Mutating a minibinder against Immunity protein 26

The target was Immunity protein 26 from Bacteroidota.

Target sequence: MSAFNIFRKKEGKPLPPAYQVGQEWNYHTRPGEENSTLKILKIETYKEYGTIVHIAFSGVCIKNPKYPNGVLEEVLHLPVAEDALRNSTTTLKNDRVSLPNYELGYVRWKAAFDEQQAGHFGIPLREAIQWLEDGTYEVK

Starting binder sequence: MEEDLLADPEFRRRVKRLIRRIERAYAELGDLDPQDAIYIAYIAIGLILRYKNPKDREAVIRSMENRIAELERALRER

This is the structural model for those sequences.
């Protein structure tokens, strides 16, 4: 009975919507990036770390003088905790879109992660974007 | 307490300086496109934030600083 009630989704406790690969979401953005969206690239579940979701961003304005035109408008790959994603996303914009070419970033991350030499973001995603901007290369 | 750590100005300055050193060194080895710079940043930040214990976090940061100093020295000598 108890195990059956745990799996009884429709009897009184609707499950929250699950993220799916190919979805495009609106999220709480930085000022000036209100039209930015994120896309779900890949979802992986680990015993030690829980669910890690790989996302891409479109419509960001990451400023760096070394970038073409002084800004980067896309992040092709970022690994985040599912909780950080849930706290950042607002509305589903499209349930299936084409995905950017993220595989090089993912493969490099995965190799490092399996060696305990990489992590993922558990902070609000607009703050993660700010950290990426703050870590920009500056030539004197 | 990732939020408290990220608000610490000295911690932010040290990590930002480290990432910029790494990105600069890789740019000297070859062209560094913006996605490679993003990758470097999120690998470094994610790795540092993986460690909650201050001693382990300090050890990771010092390890990165030592490795980048070695790379910088090698670049000056080529």

All structures and binding outcomes described here were predicted computationally, and none was measured.

Round 1. The starting design, the first baseline, received A27T, I45F and R67Q. I45 in helix 3 lay against target F121 and W131, R67 in helix 4 grazed target Q117, and A27 in helix 2 had no stable contact. The variant underperformed badly in silico. F45 kept the same partners, T27 brushed target K66, Q67 disengaged, and binder R20 lost its hydrogen bond to the target D134 backbone. The larger ring may have unsettled the packing, though its effect was not isolated.

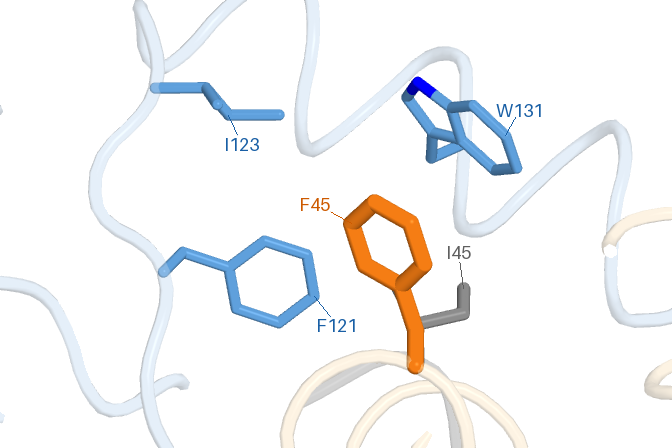
I45F beside target F121, I123 and W131, with the old side chain gray, the new one orange and target residues blue. Here and below, any dashes link polar atoms that lie close in one sampled model; only those that persist from model to model count as bonds in the text.

Round 2. I43L and I45F changed helix 3, where I43 rested on target W109 and I45 on target F121 and W131. In silico, the pair greatly underperformed the baseline. The binder could not be placed reliably. Both positions stayed hydrophobic, which suggested that shape mattered against these aromatic residues.

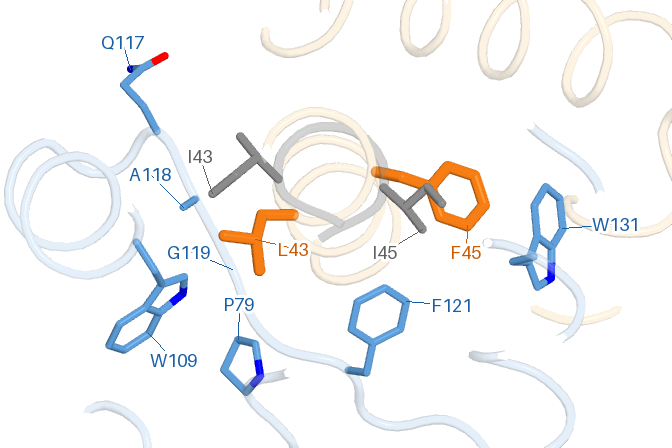
I43L and I45F with target residues including W109, F121 and W131.

Round 3. Y39H, Y42L and I45F all fell in helix 3. Y39 had contacted target R108 and bonded to its backbone, Y42 had bonded to target H77 amid L78, P79, W109 and F121, and I45 had met target F121 and W131. The combination underperformed in silico. H39 took over the bond to target H77, L42 lay against target L78, F121 and L132, and F45 kept its predecessor's partners. The cost could not be assigned to any one change.

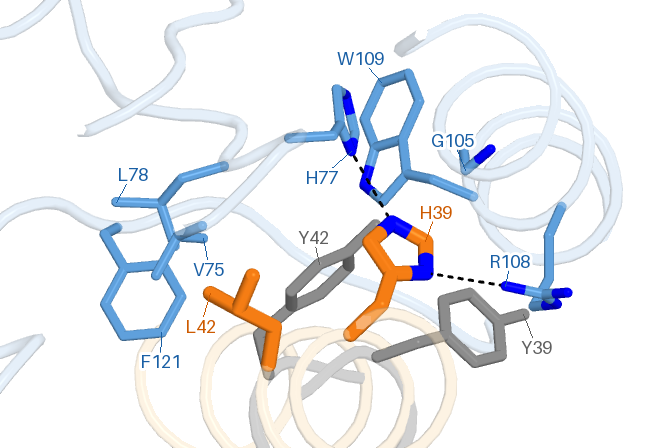
Y42L and Y39H among target H77, L78, G105, R108, W109 and F121.

Round 4. Next came E23F in helix 2 with Q35D and G46P in helix 3. E23 had touched target T136, Q35 had hydrogen-bonded to the target backbone at E74 and L76, and G46 had skimmed target G119 and H120. This design underperformed in silico. The binder shifted, with F23 against target K66 and P46 against target G119 through F121, while D35 lost the backbone bonds. Aspartate lacks glutamine's reach and donor group, and proline strains a helix, so either could have hurt.

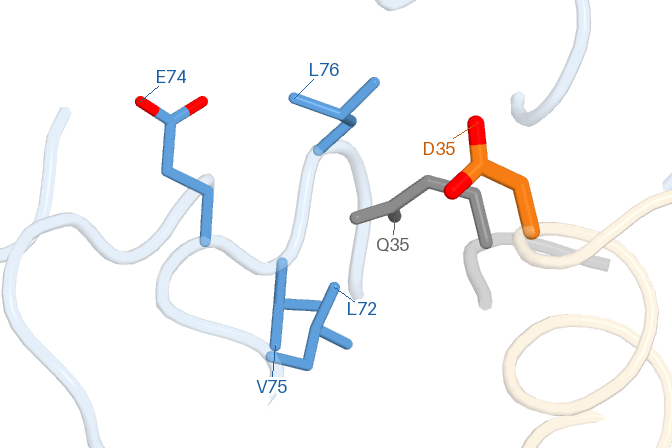
Q35D near target L72, E74, V75 and L76.

Round 5. K16H and E23Q altered helix 2 residues touching target D134 and T136, while Q35M replaced the amide bonded to the target backbone. The result underperformed the baseline in silico. H16 spread over target W131, D134 and G135, Q23 made only faint contact, and M35 met target L76 without hydrogen bonds. As with aspartate, losing the amide was a plausible cost.

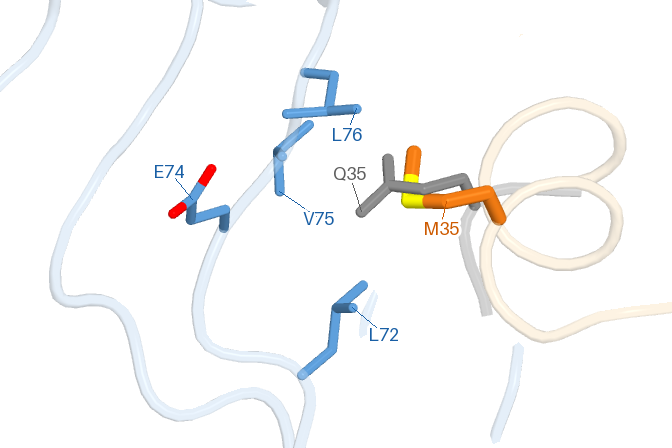
Q35M alongside target L72, E74, V75 and L76.

Round 6. Y39H, at the tyrosine beside target R108, was paired with V60Q, at a helix 4 valine with no lasting target contact. They underperformed by a wide margin in silico. No dependable complex emerged, so contacts could not explain why.

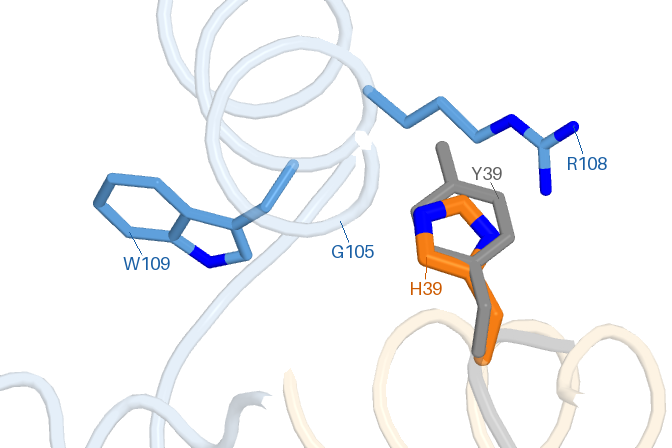
Y39H with target G105, R108 and W109.

Round 7. R20S shortened the helix 2 arginine bonded to the target D134 backbone, and I38M changed a helix 3 residue lying against target L72 and L132. In silico, the variant underperformed severely. S20 lost contact, M38 exchanged target L72 for I62, and binder Q35 lost its backbone bonds despite being unchanged. The mutations may have loosened the fit along the target loop carrying L72 through L76.

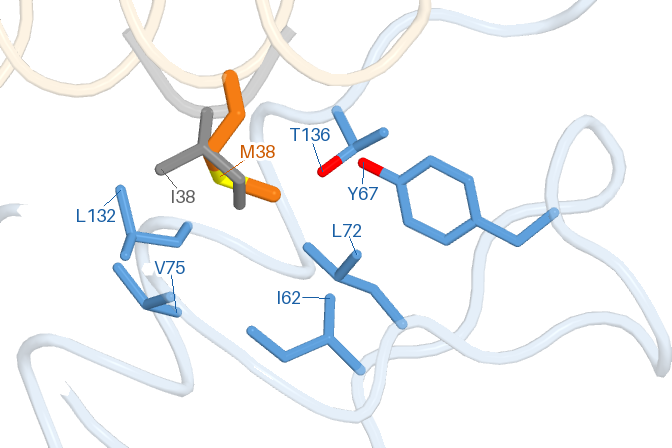
I38M among target I62, Y67, L72 and L132.

Round 8. K16W, P34M and Y39W added bulk where K16 met target D134, P34 in helix 3 met target Y67 and L72, and Y39 met target R108. The design heavily underperformed in silico. Its placement was uncertain, leaving crowding by the larger side chains as only a guess.

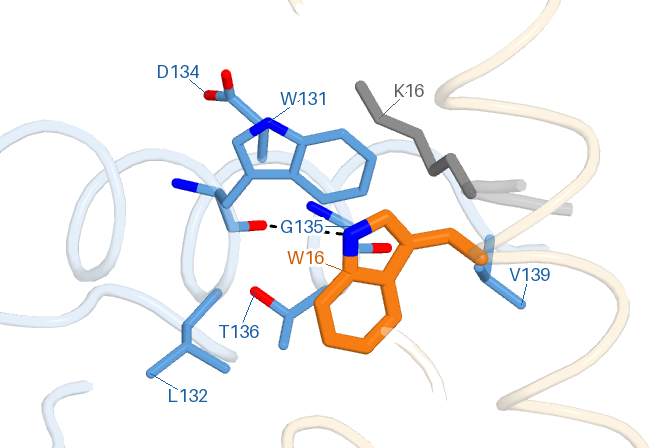
K16W near target W131, D134 and G135.

Round 9. Y42I, G46H and Y51Q replaced the tyrosine bonded to target H77, the glycine close to target G119 and H120, and a loop tyrosine grazing target Q116. Together they underperformed sharply in silico. There was no trustworthy binding geometry. Histidine may have been too large for the glycine's site, a reading compatible with the earlier proline.

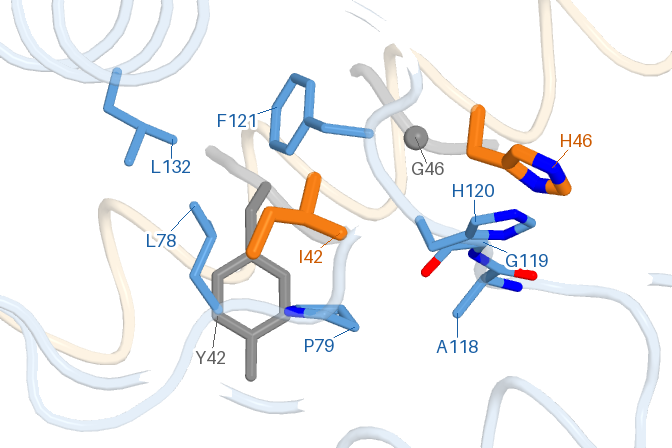
Y42I and G46H with target L78, P79, G119, H120 and F121.

Round 10. I19T and R24Y in helix 2 accompanied A41S in helix 3. I19 had covered target G135, while R24 and A41 lightly touched target E138 and L132, respectively. This set greatly underperformed in silico. The binder found no convincing position, possibly because hydroxyl groups suited the formerly nonpolar contacts at 19 and 41 poorly.

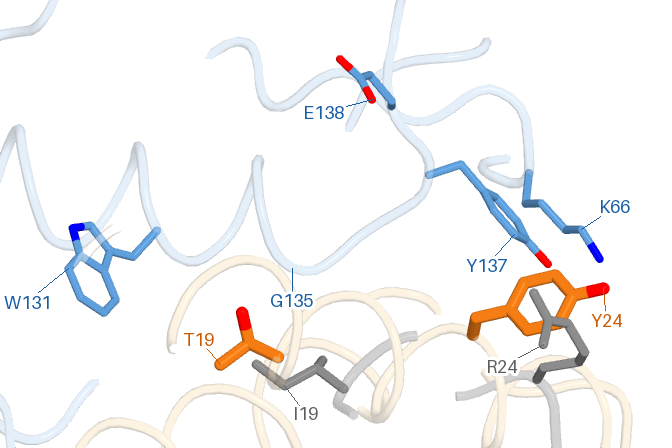
R24Y and I19T near target K66, W131, G135, Y137 and E138.

Round 11. E2Q neutralized a helix 1 residue resting on target I123, and V60Q again replaced the valine that had no stable partner. The pair underperformed markedly in silico. Yet Q2 gained hydrogen bonds to the target backbone at H120 and G122, and Q60 stayed out of steady contact. The interface did not account for the loss.

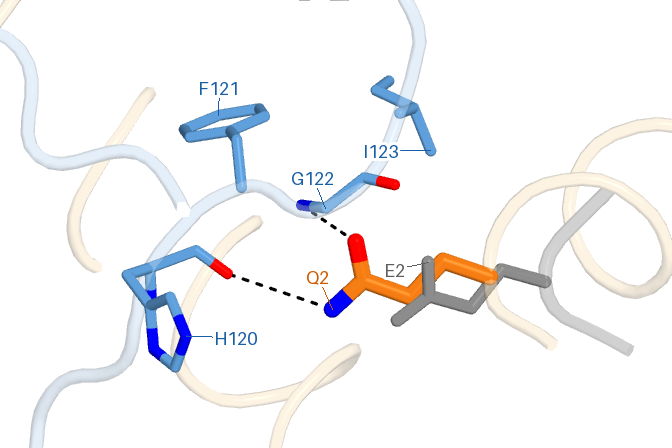
E2Q beside target H120, F121, G122 and I123.

Round 12. I45F, facing target F121 and W131, was combined with V60Q, outside the baseline's contacts. In silico, this variant also underperformed badly. No reliable complex was available to inspect, though the repeated losses with F45 suggested that isoleucine fitted those rings better.

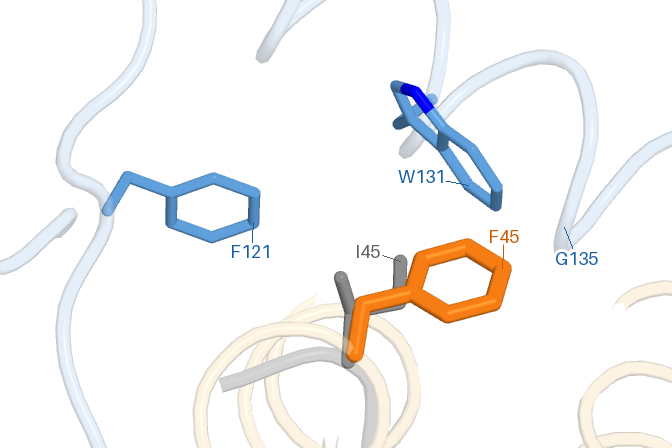
I45F with target F121, W131 and G135.

Round 13. R20F and R24L removed arginines near target D134 and E138, and I38W enlarged the residue against target L72 and L132. The trio underperformed by a large margin in silico. The binding arrangement was unresolved. Lost positive charge beside an acidic stretch and excess bulk at 38 were both possible causes.

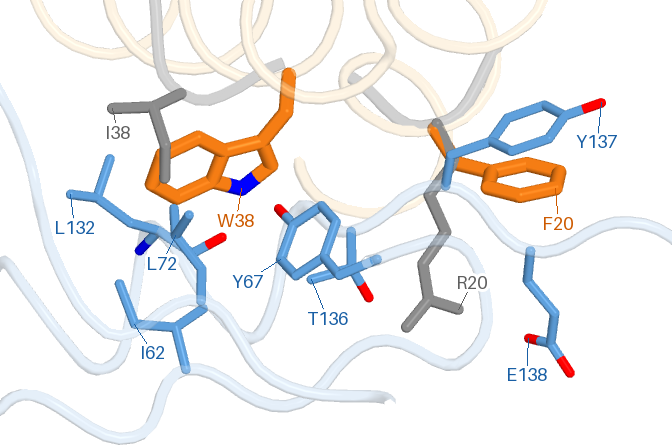
I38W and R20F, laid onto the baseline's pose, near target I62, Y67, L72, L132, Y137 and E138.

Round 14. I19L and P34I changed the contacts with target G135 and with target Y67 and L72, while Y42S removed the ring nestled between target H77, L78, P79, W109 and F121. The variant roughly matched the baseline in silico and was not carried forward. L19 and I34 kept the old partners, and S42 made only glancing contacts. New packing of binder I43, I45 and L49 against target A118, L132 and I123, respectively, may have compensated. Despite its extensive contacts, the tyrosine was dispensable in this combination.

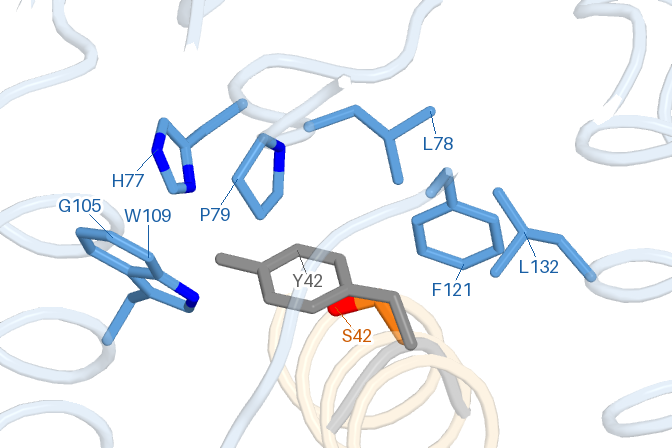
Y42S among target H77, L78, P79, W109 and F121.

Round 15. P34I, I45F and L47Y ran along helix 3, where P34 touched target Y67 and L72, I45 touched target F121 and W131, and L47 touched target Q117 and A118. They strongly underperformed in silico. The binder could not be positioned with confidence. Since I34 had been tolerated in round 14, the aromatic bulk at 45 or 47 was the likelier cause.

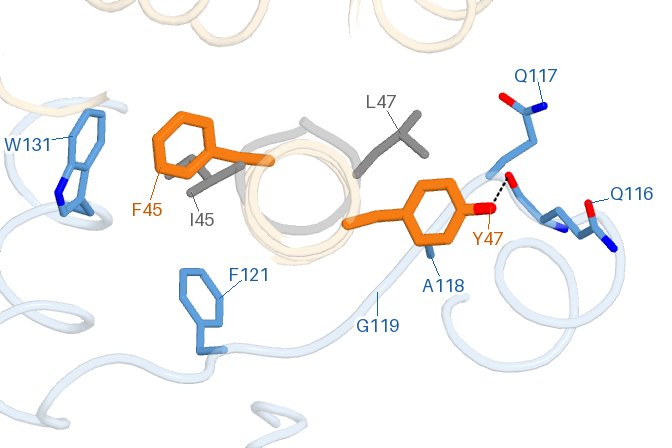
L47Y and I45F with target Q116, Q117, A118, F121 and W131.

Round 16. E2Q, Y39H and L47G replaced residues lying against target I123, target R108, and target Q117 and A118, respectively. This design far outperformed the baseline in silico and replaced it, with all three mutations carried forward. Q2 bonded to the target backbone at H120 and G122. H39 settled against target L104, G105 and R108, hydrogen-bonding to the arginine, and binder Y42 gained a bond to the target G105 backbone. G47 only brushed the target loop from Q117 to G119. Removing the leucine may have let helix 3 seat better, since Q2 and H39 had each appeared in losing designs that retained it. No variant isolated that effect, however.

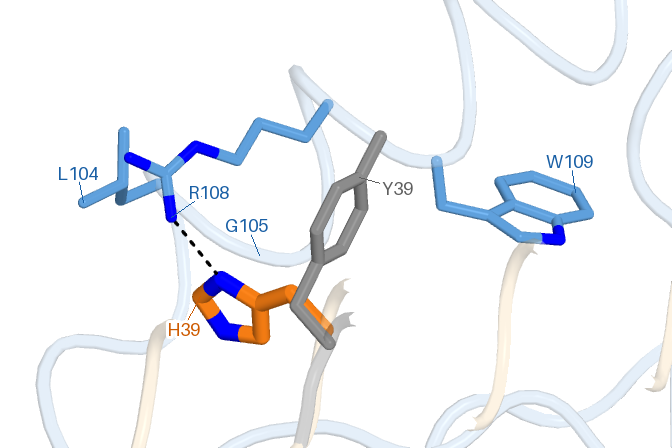
Y39H beside target L104, G105, R108 and W109.

Round 17. The new baseline received I19M, at the residue covering target G135, and V60Q, at the valine still lacking a stable contact. The pair outperformed it in silico, and both mutations were kept. M19 reached target W131 as well as G135, Q60 hydrogen-bonded to target Q117, and binder Y42 lost contact with target F121. Methionine's flexible length plausibly suited the tryptophan. Q60 had previously accompanied large losses, so the missing leucine at binder position 47 may have opened its path to target Q117, although the two mutations were not tested separately.

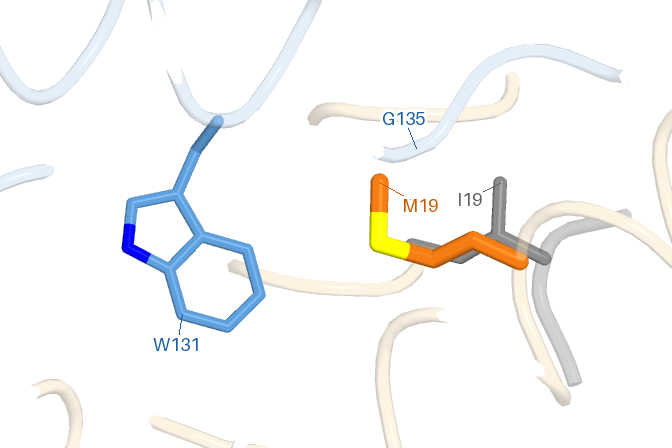
I19M with target W131 and G135.

The best design came from round 17 and carried E2Q, I19M, Y39H, L47G and V60Q. It far outperformed the starting design in silico, with a confidently predicted interface.

Final binder sequence: MQEDLLADPEFRRRVKRLMRRIERAYAELGDLDPQDAIHIAYIAIGGILRYKNPKDREAQIRSMENRIAELERALRER

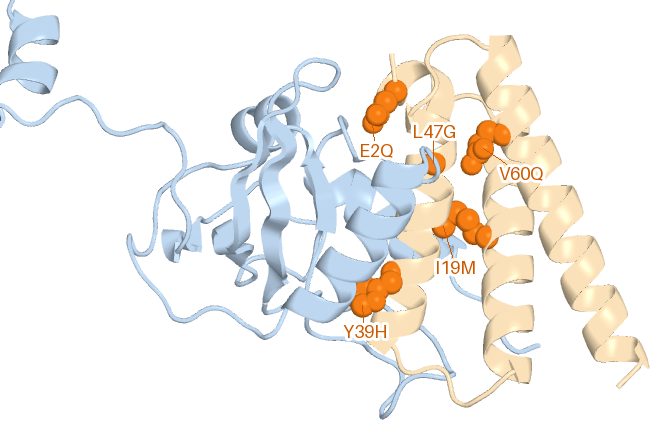
The final complex, with the target pale blue, the binder pale orange and side chains that differ from the start as orange spheres.

The predictions favored a largely aliphatic surface against the target's hydrophobic residues. Binder L6, V15, M19 and I45 gathered around target W131, I43 covered target W109, and I38 met target L72 and L132. Beside them, the best design had histidine at 39 against target R108 and tyrosine at 42 against target H77, although serine was tolerated at 42 in one combination.

Around this core, the predictions favored polar side chains with enough reach to form hydrogen bonds. Binder glutamines at 2 and 35 engaged the target backbone, Q60 and R67 engaged target Q117, and R50 engaged target Y49. Complementary charges paired binder K16, R20, E23 and D36 with target D134, E138, K66 and R108, respectively. Facing the target loop around G119, the favored design had glycine at both 46 and 47.

The predictions disfavored designs with phenylalanine at binder position 45, added bulk at 38, 46 or 47, or the loss of Q35 or R20, though all of these came with other mutations. Context mattered too: Q2, H39 and Q60 each appeared in losing designs, and were favored only in combinations that also had glycine at 47.